User: What surface of the target does this minibinder cover?

Model: It covers a patch of strands and surrounding loops on the alpha subunit of bacterial protocatechuate 3,4-dioxygenase. All structures and binding outcomes here are computed, and none is measured.

User: The target sequence is: MGAPATTPSQTVGPFFALPQGMLWDDGPELVPADREGAFVLRGVLRDGNGDPVPDGVIEIWQADEQGRFDHPDDPRPESSGWQGFGRCGTDPEGRFWFRTVKPGPLPTPGGQTEAPHIDVTVLARGMLNRVVTRVYFPDEAANDTDPVLSAVPAQRRDTLIGVAEADGVRFDIRLQGDGETVFFAV

The 92-residue starting binder is: SKFYRNMAITVLIIMFQYPLVTEEDQKEIMKYVMRMANAKSTEEFKRIFRELEDWMYRRFRPLATSEEEREALEMVIASAKSKLRERGFKGL

Co-folded model of the target and the binder:
Amino acid sequence: MGAPATTPSQTVGPFFALPQGMLWDDGPELVPADREGAFVLRGVLRDGNGDPVPDGVIEIWQADEQGRFDHPDDPRPESSGWQGFGRCGTDPEGRFWFRTVKPGPLPTPGGQTEAPHIDVTVLARGMLNRVVTRVYFPDEAANDTDPVLSAVPAQRRDTLIGVAEADGVRFDIRLQGDGETVFFAV
Amino acid sequence: SKFYRNMAITVLIIMFQYPLVTEEDQKEIMKYVMRMANAKSTEEFKRIFRELEDWMYRRFRPLATSEEEREALEMVIASAKSKLRERGFKGL
């Protein structure tokens, strides 16, 4: 038996209190390892002191290789069951990863085209609001004309562009401080 | 569908951030989340979300006695709504 009268209340055990199957059913593997074009998106989530955040949750959302999303209210014919969603909890060193494919560019309602990108949401213990960002791909000429990137101050655009690696793309996320990732108003 | 399940889990994660949520409250929130996960339409999902929102307010407004606790309640609910709007849930 514990020390009941003076022990601080532990009112929330947030991410590890969930039913095991529910949180990780559609975890970080958006595609099977043998999917043509599969790559690993990985990174480290860091706080304002540069320290890893070990109990964060990263969610990604992306189009398929043809720039199409699967949404229940979309009246268009569905693109072969693509869901484009992943969720990964960070490990003790703040690391996260996903296996996916490079999304195609996206037309906008205003007639512009967004460069290939993955939408990223960060949820972390002690952050009551979520933050959102995007990872764009290196060596994409379309980045230069992307309407969202073009609205970011030029000297901060690099925080949104992933770094090529041998088997994928690295996208580190800094929540505050020097080198802070650009986050978008939600 | 997996779409509704994934969105329901995001809502769960966000609501669990509210500091006054106890383990018993987590069980209640989970009931709404399971119903949202099993929704058969966007309108059904939104209706259940509004029931959860109402329950959150009825449960926690009387308990939120500090300004920080009151602001936190508004922040987590707003965060969940904004995520749902981003994913195509209009009218929240």

Each trial makes two swaps in the current lead, the best binder so far. Is P19M with T22P a gain, a loss or neutral?

Model: A large predicted loss. Binder P19 only grazes target L128, and neither new loop residue holds a contact. Elsewhere, a salt bridge to target D25 and a hydrogen bond to target R130 vanish, perhaps because moving a proline reshapes the loop.

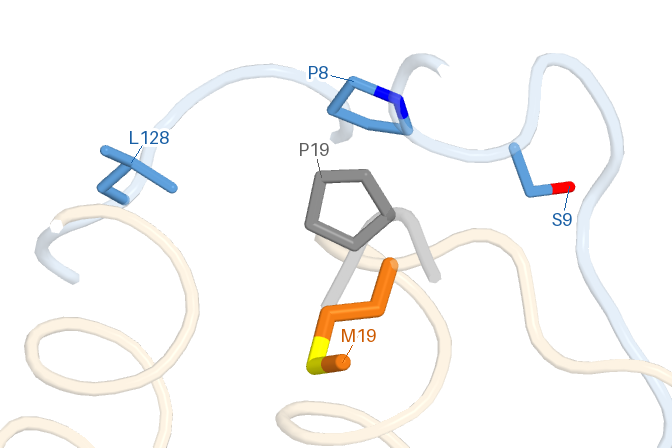
P19M near target P8, S9 and L128, with the old side chain gray, the new one orange and target residues blue. Throughout, dashed lines are the polar contacts of just the one model drawn; a bond that most other predictions lack is treated as absent in the text.

User: How would you classify I13Y with Q17I?

Model: Strongly affinity-reducing, by prediction. On the first helix, Y13 adds packing against target F16 and R87, and I17 settles against target L128 and N129. Other contacts shift both ways, leaving no clear explanation.

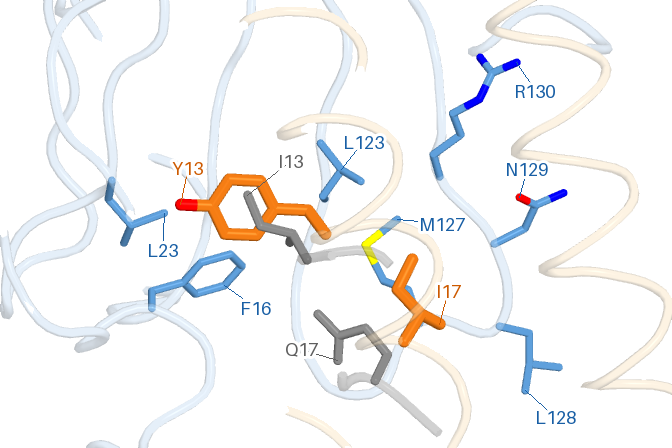
I13Y and Q17I with target F16, L123, L128 and N129.

User: Would F16Y with Y18K strengthen the grip?

Model: No, predicted binding stays roughly where it was. Binder Y16 finds a contact with target F16, position 18 still has no steady partner, and binder N6 loses its hydrogen bond to target D26.

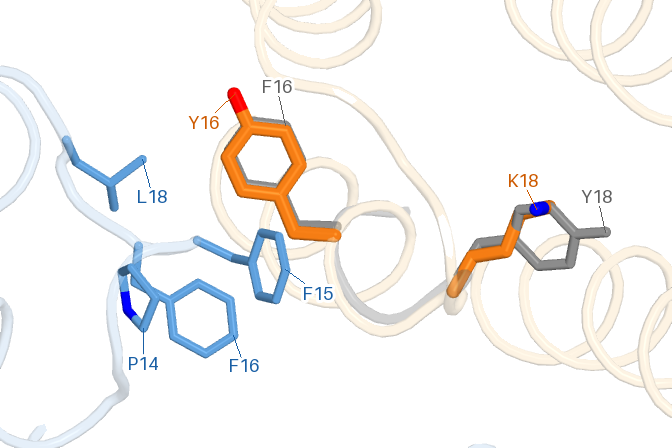
F16Y and Y18K near target F15, F16 and L18.

User: Does N6L with M30L tighten or loosen the modelled complex?

Model: It loosens it greatly. Leucine keeps N6's packing but cannot make its side-chain hydrogen bond to target D26. On the second helix, L30 largely gives up methionine's contact with target P19.

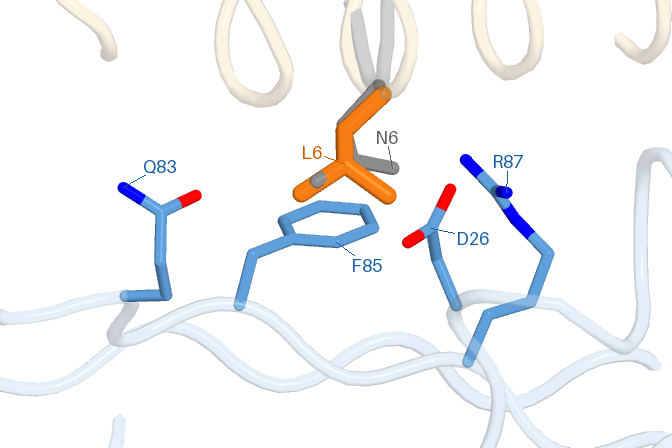
N6L among target D26, F85 and R87.

User: Does M30L with T42D help or hurt?

Model: Neither, in the prediction, although L30 leaves target P19 and D42 trades a hydrogen bond to target D73 for a like-charge encounter. Since M30L is tolerated here, N6L is the likelier cause of the previous loss.

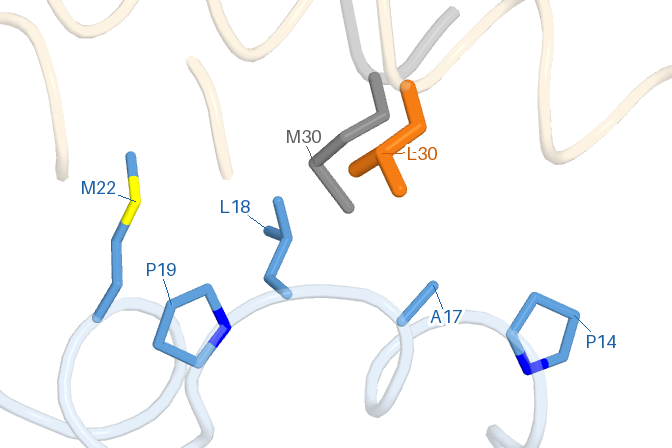
M30L near target P19 and M22.

User: What label does I9L with V76I get?

Model: A predicted loss. L9 shifts from target M22 to W24, and I76 rests against target L128. Binder K83 also comes close to target R130, so repulsion between positive charges may contribute.

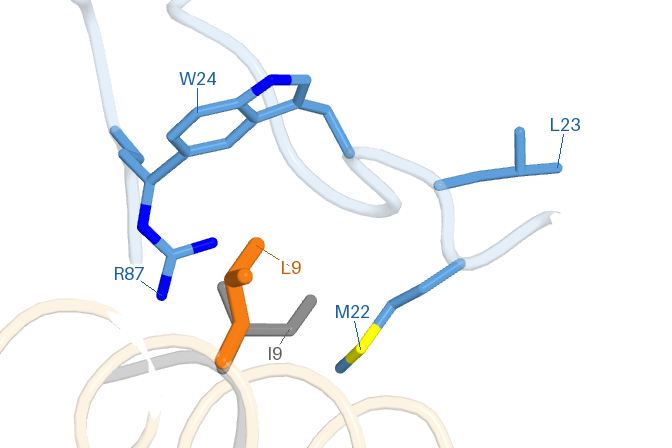
I9L with target M22, W24 and R87.

User: Is L12M with S79N affinity-enhancing, affinity-reducing or neutral?

Model: Affinity-enhancing in the model, so both swaps enter the current lead. M12 moves from target L18 to P19. On the fourth helix, S79 has just a backbone hydrogen bond with target R130. N79 keeps it, adds bonds to target R130 and the L128 backbone, and lies against N129. Its longer amide plausibly suits this loop, though neither swap is tested alone.

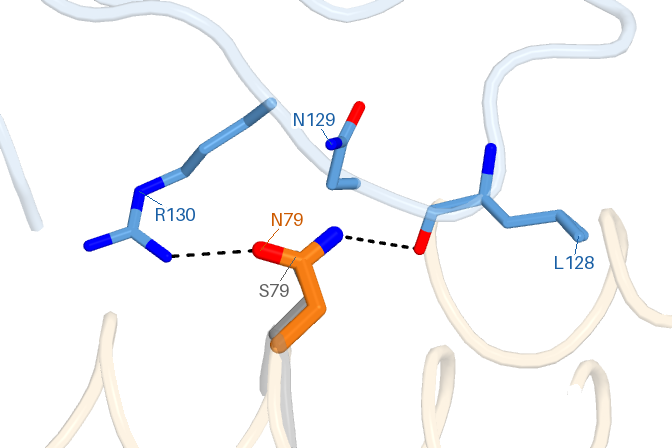
S79N beside target L128, N129 and R130.

User: Would A37G with N79D strengthen the hold?

Model: No, it weakens the predicted grip. D79 forms a salt bridge with target R130 but, lacking asparagine's hydrogen-bond donor, loses the target L128 backbone. Position 37 stays peripheral, though glycine may destabilize its helix.

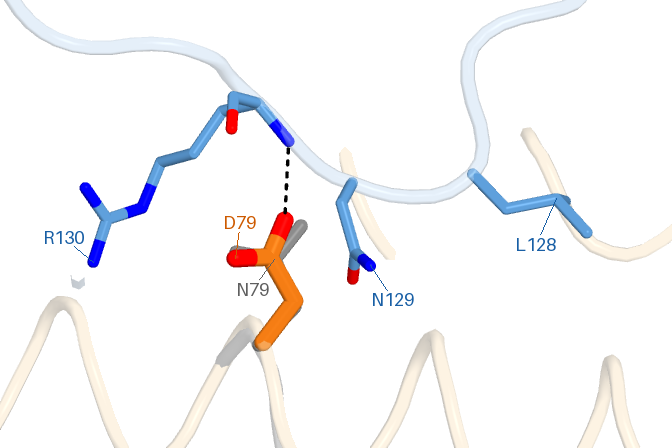
N79D beside target L128, N129 and R130.

User: In the model, does M75Q with N79S tighten or loosen the complex?

Model: It loosens it. Q75 still meets target L128, but serine only skims the loop that N79 bonds to. With M12 still present, this suggests that N79 matters.

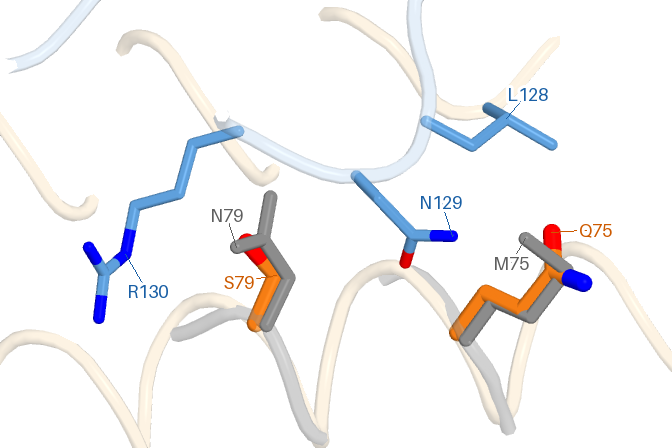
N79S and M75Q with target L128, N129 and R130.

User: Does I9V with G88N help or hurt?

Model: Neither, as modelled. V9 stays against target R87 and exchanges target L18 for L23. Binder loop position 88 hardly reaches target H71 either way.

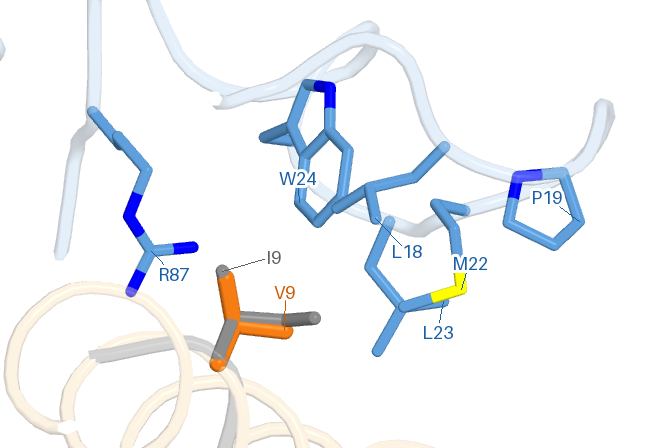
I9V among target L18, L23 and R87.

User: Is Q17N with K83Y a gain, a loss or neutral?

Model: A predicted gain, and both swaps join the current lead. Where Q17 bonds only to the backbone of target G126, the shorter N17 bonds to those of A124, G126 and M127. Y83 gives up lysine's hydrogen bond to target T121 for one to E59, and lies against target R130 without the charge repulsion. Either swap could be responsible.

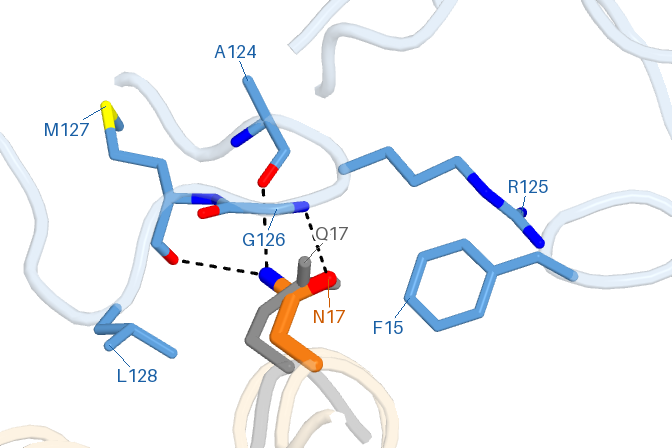
Q17N with target A124, R125, G126 and M127.

User: How does N6Q with S82N classify?

Model: As affinity-reducing, by prediction. Q6 keeps asparagine's contacts and adds packing against target D26, while N82 loses serine's hydrogen bond to target R130, the more visible possible cause.

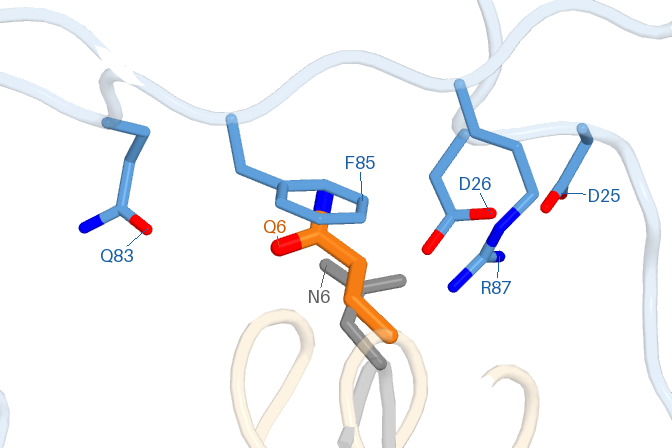
N6Q among target D26, F85 and R87.

User: Would M12A with F16L strengthen binding?

Model: No, predicted binding holds about level. Alanine mostly lets go of target L18, but binder L16 and M30 now touch it, which may compensate.

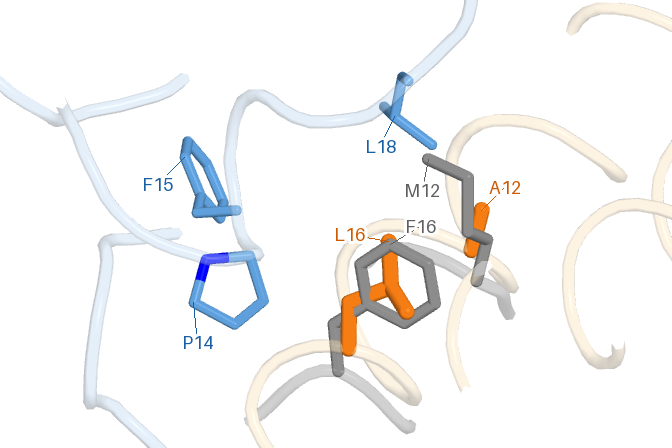
F16L and M12A near target P14, F15 and L18.

User: Does K2M with R5F tighten or loosen the complex?

Model: Neither; modelled binding is about the same. M2 drops lysine's contact with target D25, while position 5 goes from brushing D25 to resting on target M22.

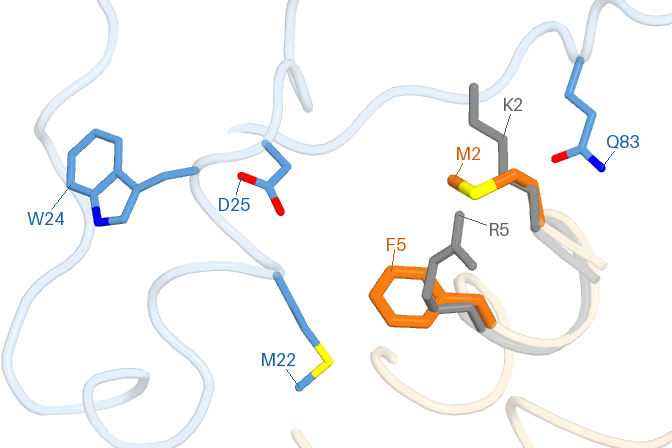
K2M and R5F with target M22, D25 and Q83.

User: Does I9T with R58E help or hurt?

Model: Neither, by prediction. Threonine, branched like isoleucine, stays against target R87 and adds L23. Binder position 58 has no lasting target contact before or after.

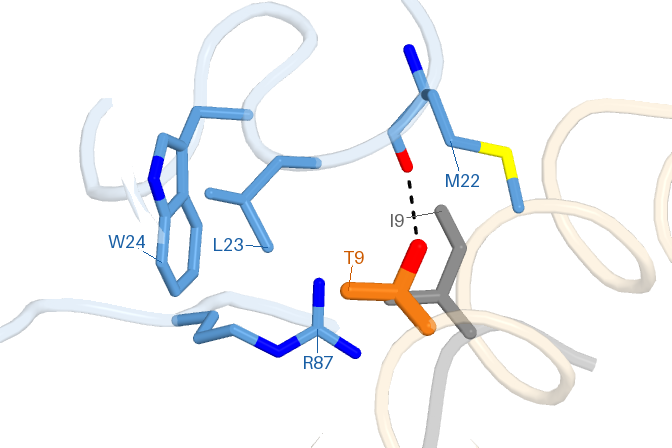
I9T near target L23 and R87.

User: What label fits Y4V with S82W?

Model: A large predicted loss. V4 loses a faint contact with target P72, and W82 trades the hydrogen bond to target R130 for packing against V186. Contacts with target L128 and N129 also slip, suggesting that the bulky ring disturbs the fourth helix's fit.

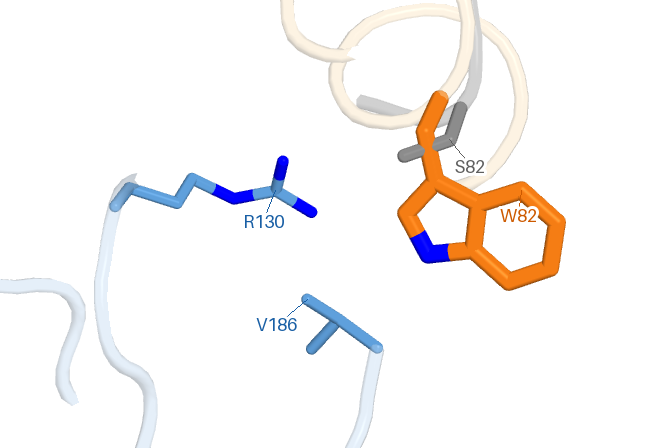
S82W with target R130 and V186.

User: How would you classify I9L with N79Q?

Model: Affinity-reducing in the model. L9 adds contacts with target M22 and L23. Q79 bonds to target N129 and R130 but misses the L128 backbone, perhaps because it is one carbon too long. I9L also appears in an earlier loss, so the blame is uncertain.

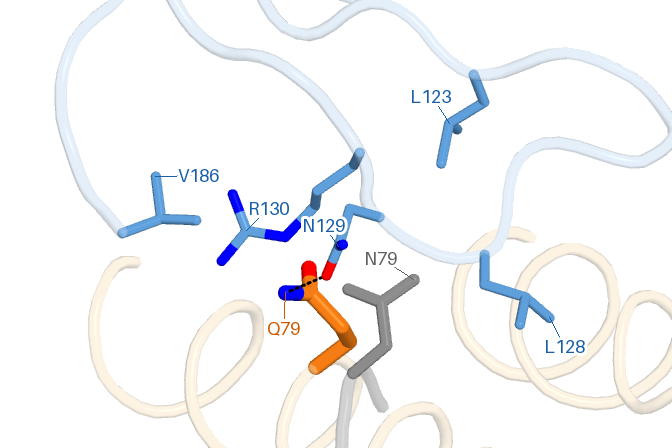
N79Q beside target L128, N129 and R130.

User: Would Y83Q with R87T strengthen the grip?

Model: No, it weakens the predicted grip. Q83 bonds to target T121 and R130 but loses tyrosine's bond and packing with E59. Binder T87 keeps the backbone bond with target H71 and adds W61. Losing the ring may be the cost, though the swaps are not separated.

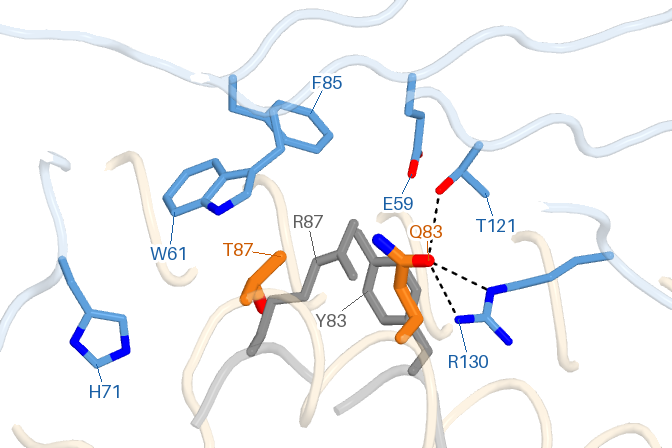
Y83Q and R87T with target E59, W61, H71, T121 and R130.

User: Which design is best overall?

Model: The one carrying L12M, Q17N, S79N and K83Y, which is predicted to bind far better than the start, with a confidently modelled interface.

Its sequence is: SKFYRNMAITVMIIMFNYPLVTEEDQKEIMKYVMRMANAKSTEEFKRIFRELEDWMYRRFRPLATSEEEREALEMVIANAKSYLRERGFKGL

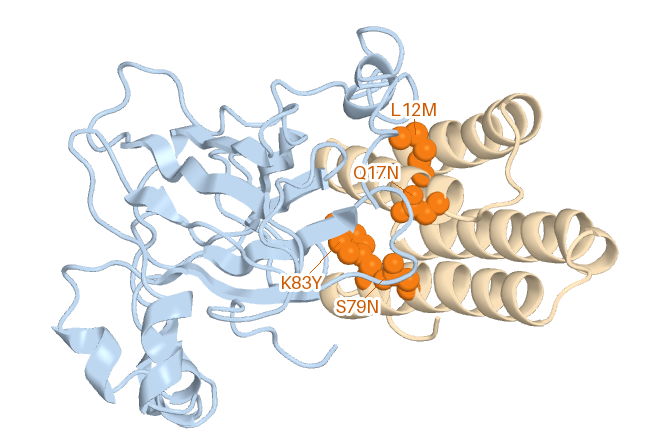
The final complex, with the target pale blue, the binder pale orange and side chains that differ from the start as orange spheres.

User: What does this target want from a binder?

Model: The predictions favor an interface carried by the first and fourth helices, although paired swaps make single-position preferences inferences. On the first, binder F3, M7, I13 and I14 supply hydrophobic packing against target W61, F85, F15 and L123. Binder T10 bonds to target E59 and R87, and a short amide at binder position 17 engages the target loop backbone around G126.

On the fourth helix, they favor asparagine at 79 over serine, aspartate or glutamine, a small hydroxyl at 82 and tyrosine at 83. These surround target R130 along with a salt bridge from binder E86, while binder M75 and V76 cover target L128.

Binder positions 2, 5, 12, 16 and 30 tolerate the changes seen in neutral trials, and 9 accepts valine or threonine. The predictions argue against leucine at 9, replacing N6 or S82, moving the loop proline, and pairing tyrosine at 13 with isoleucine at 17. They favor well-placed hydrogen bonds to the target's loop backbone more consistently than added bulk.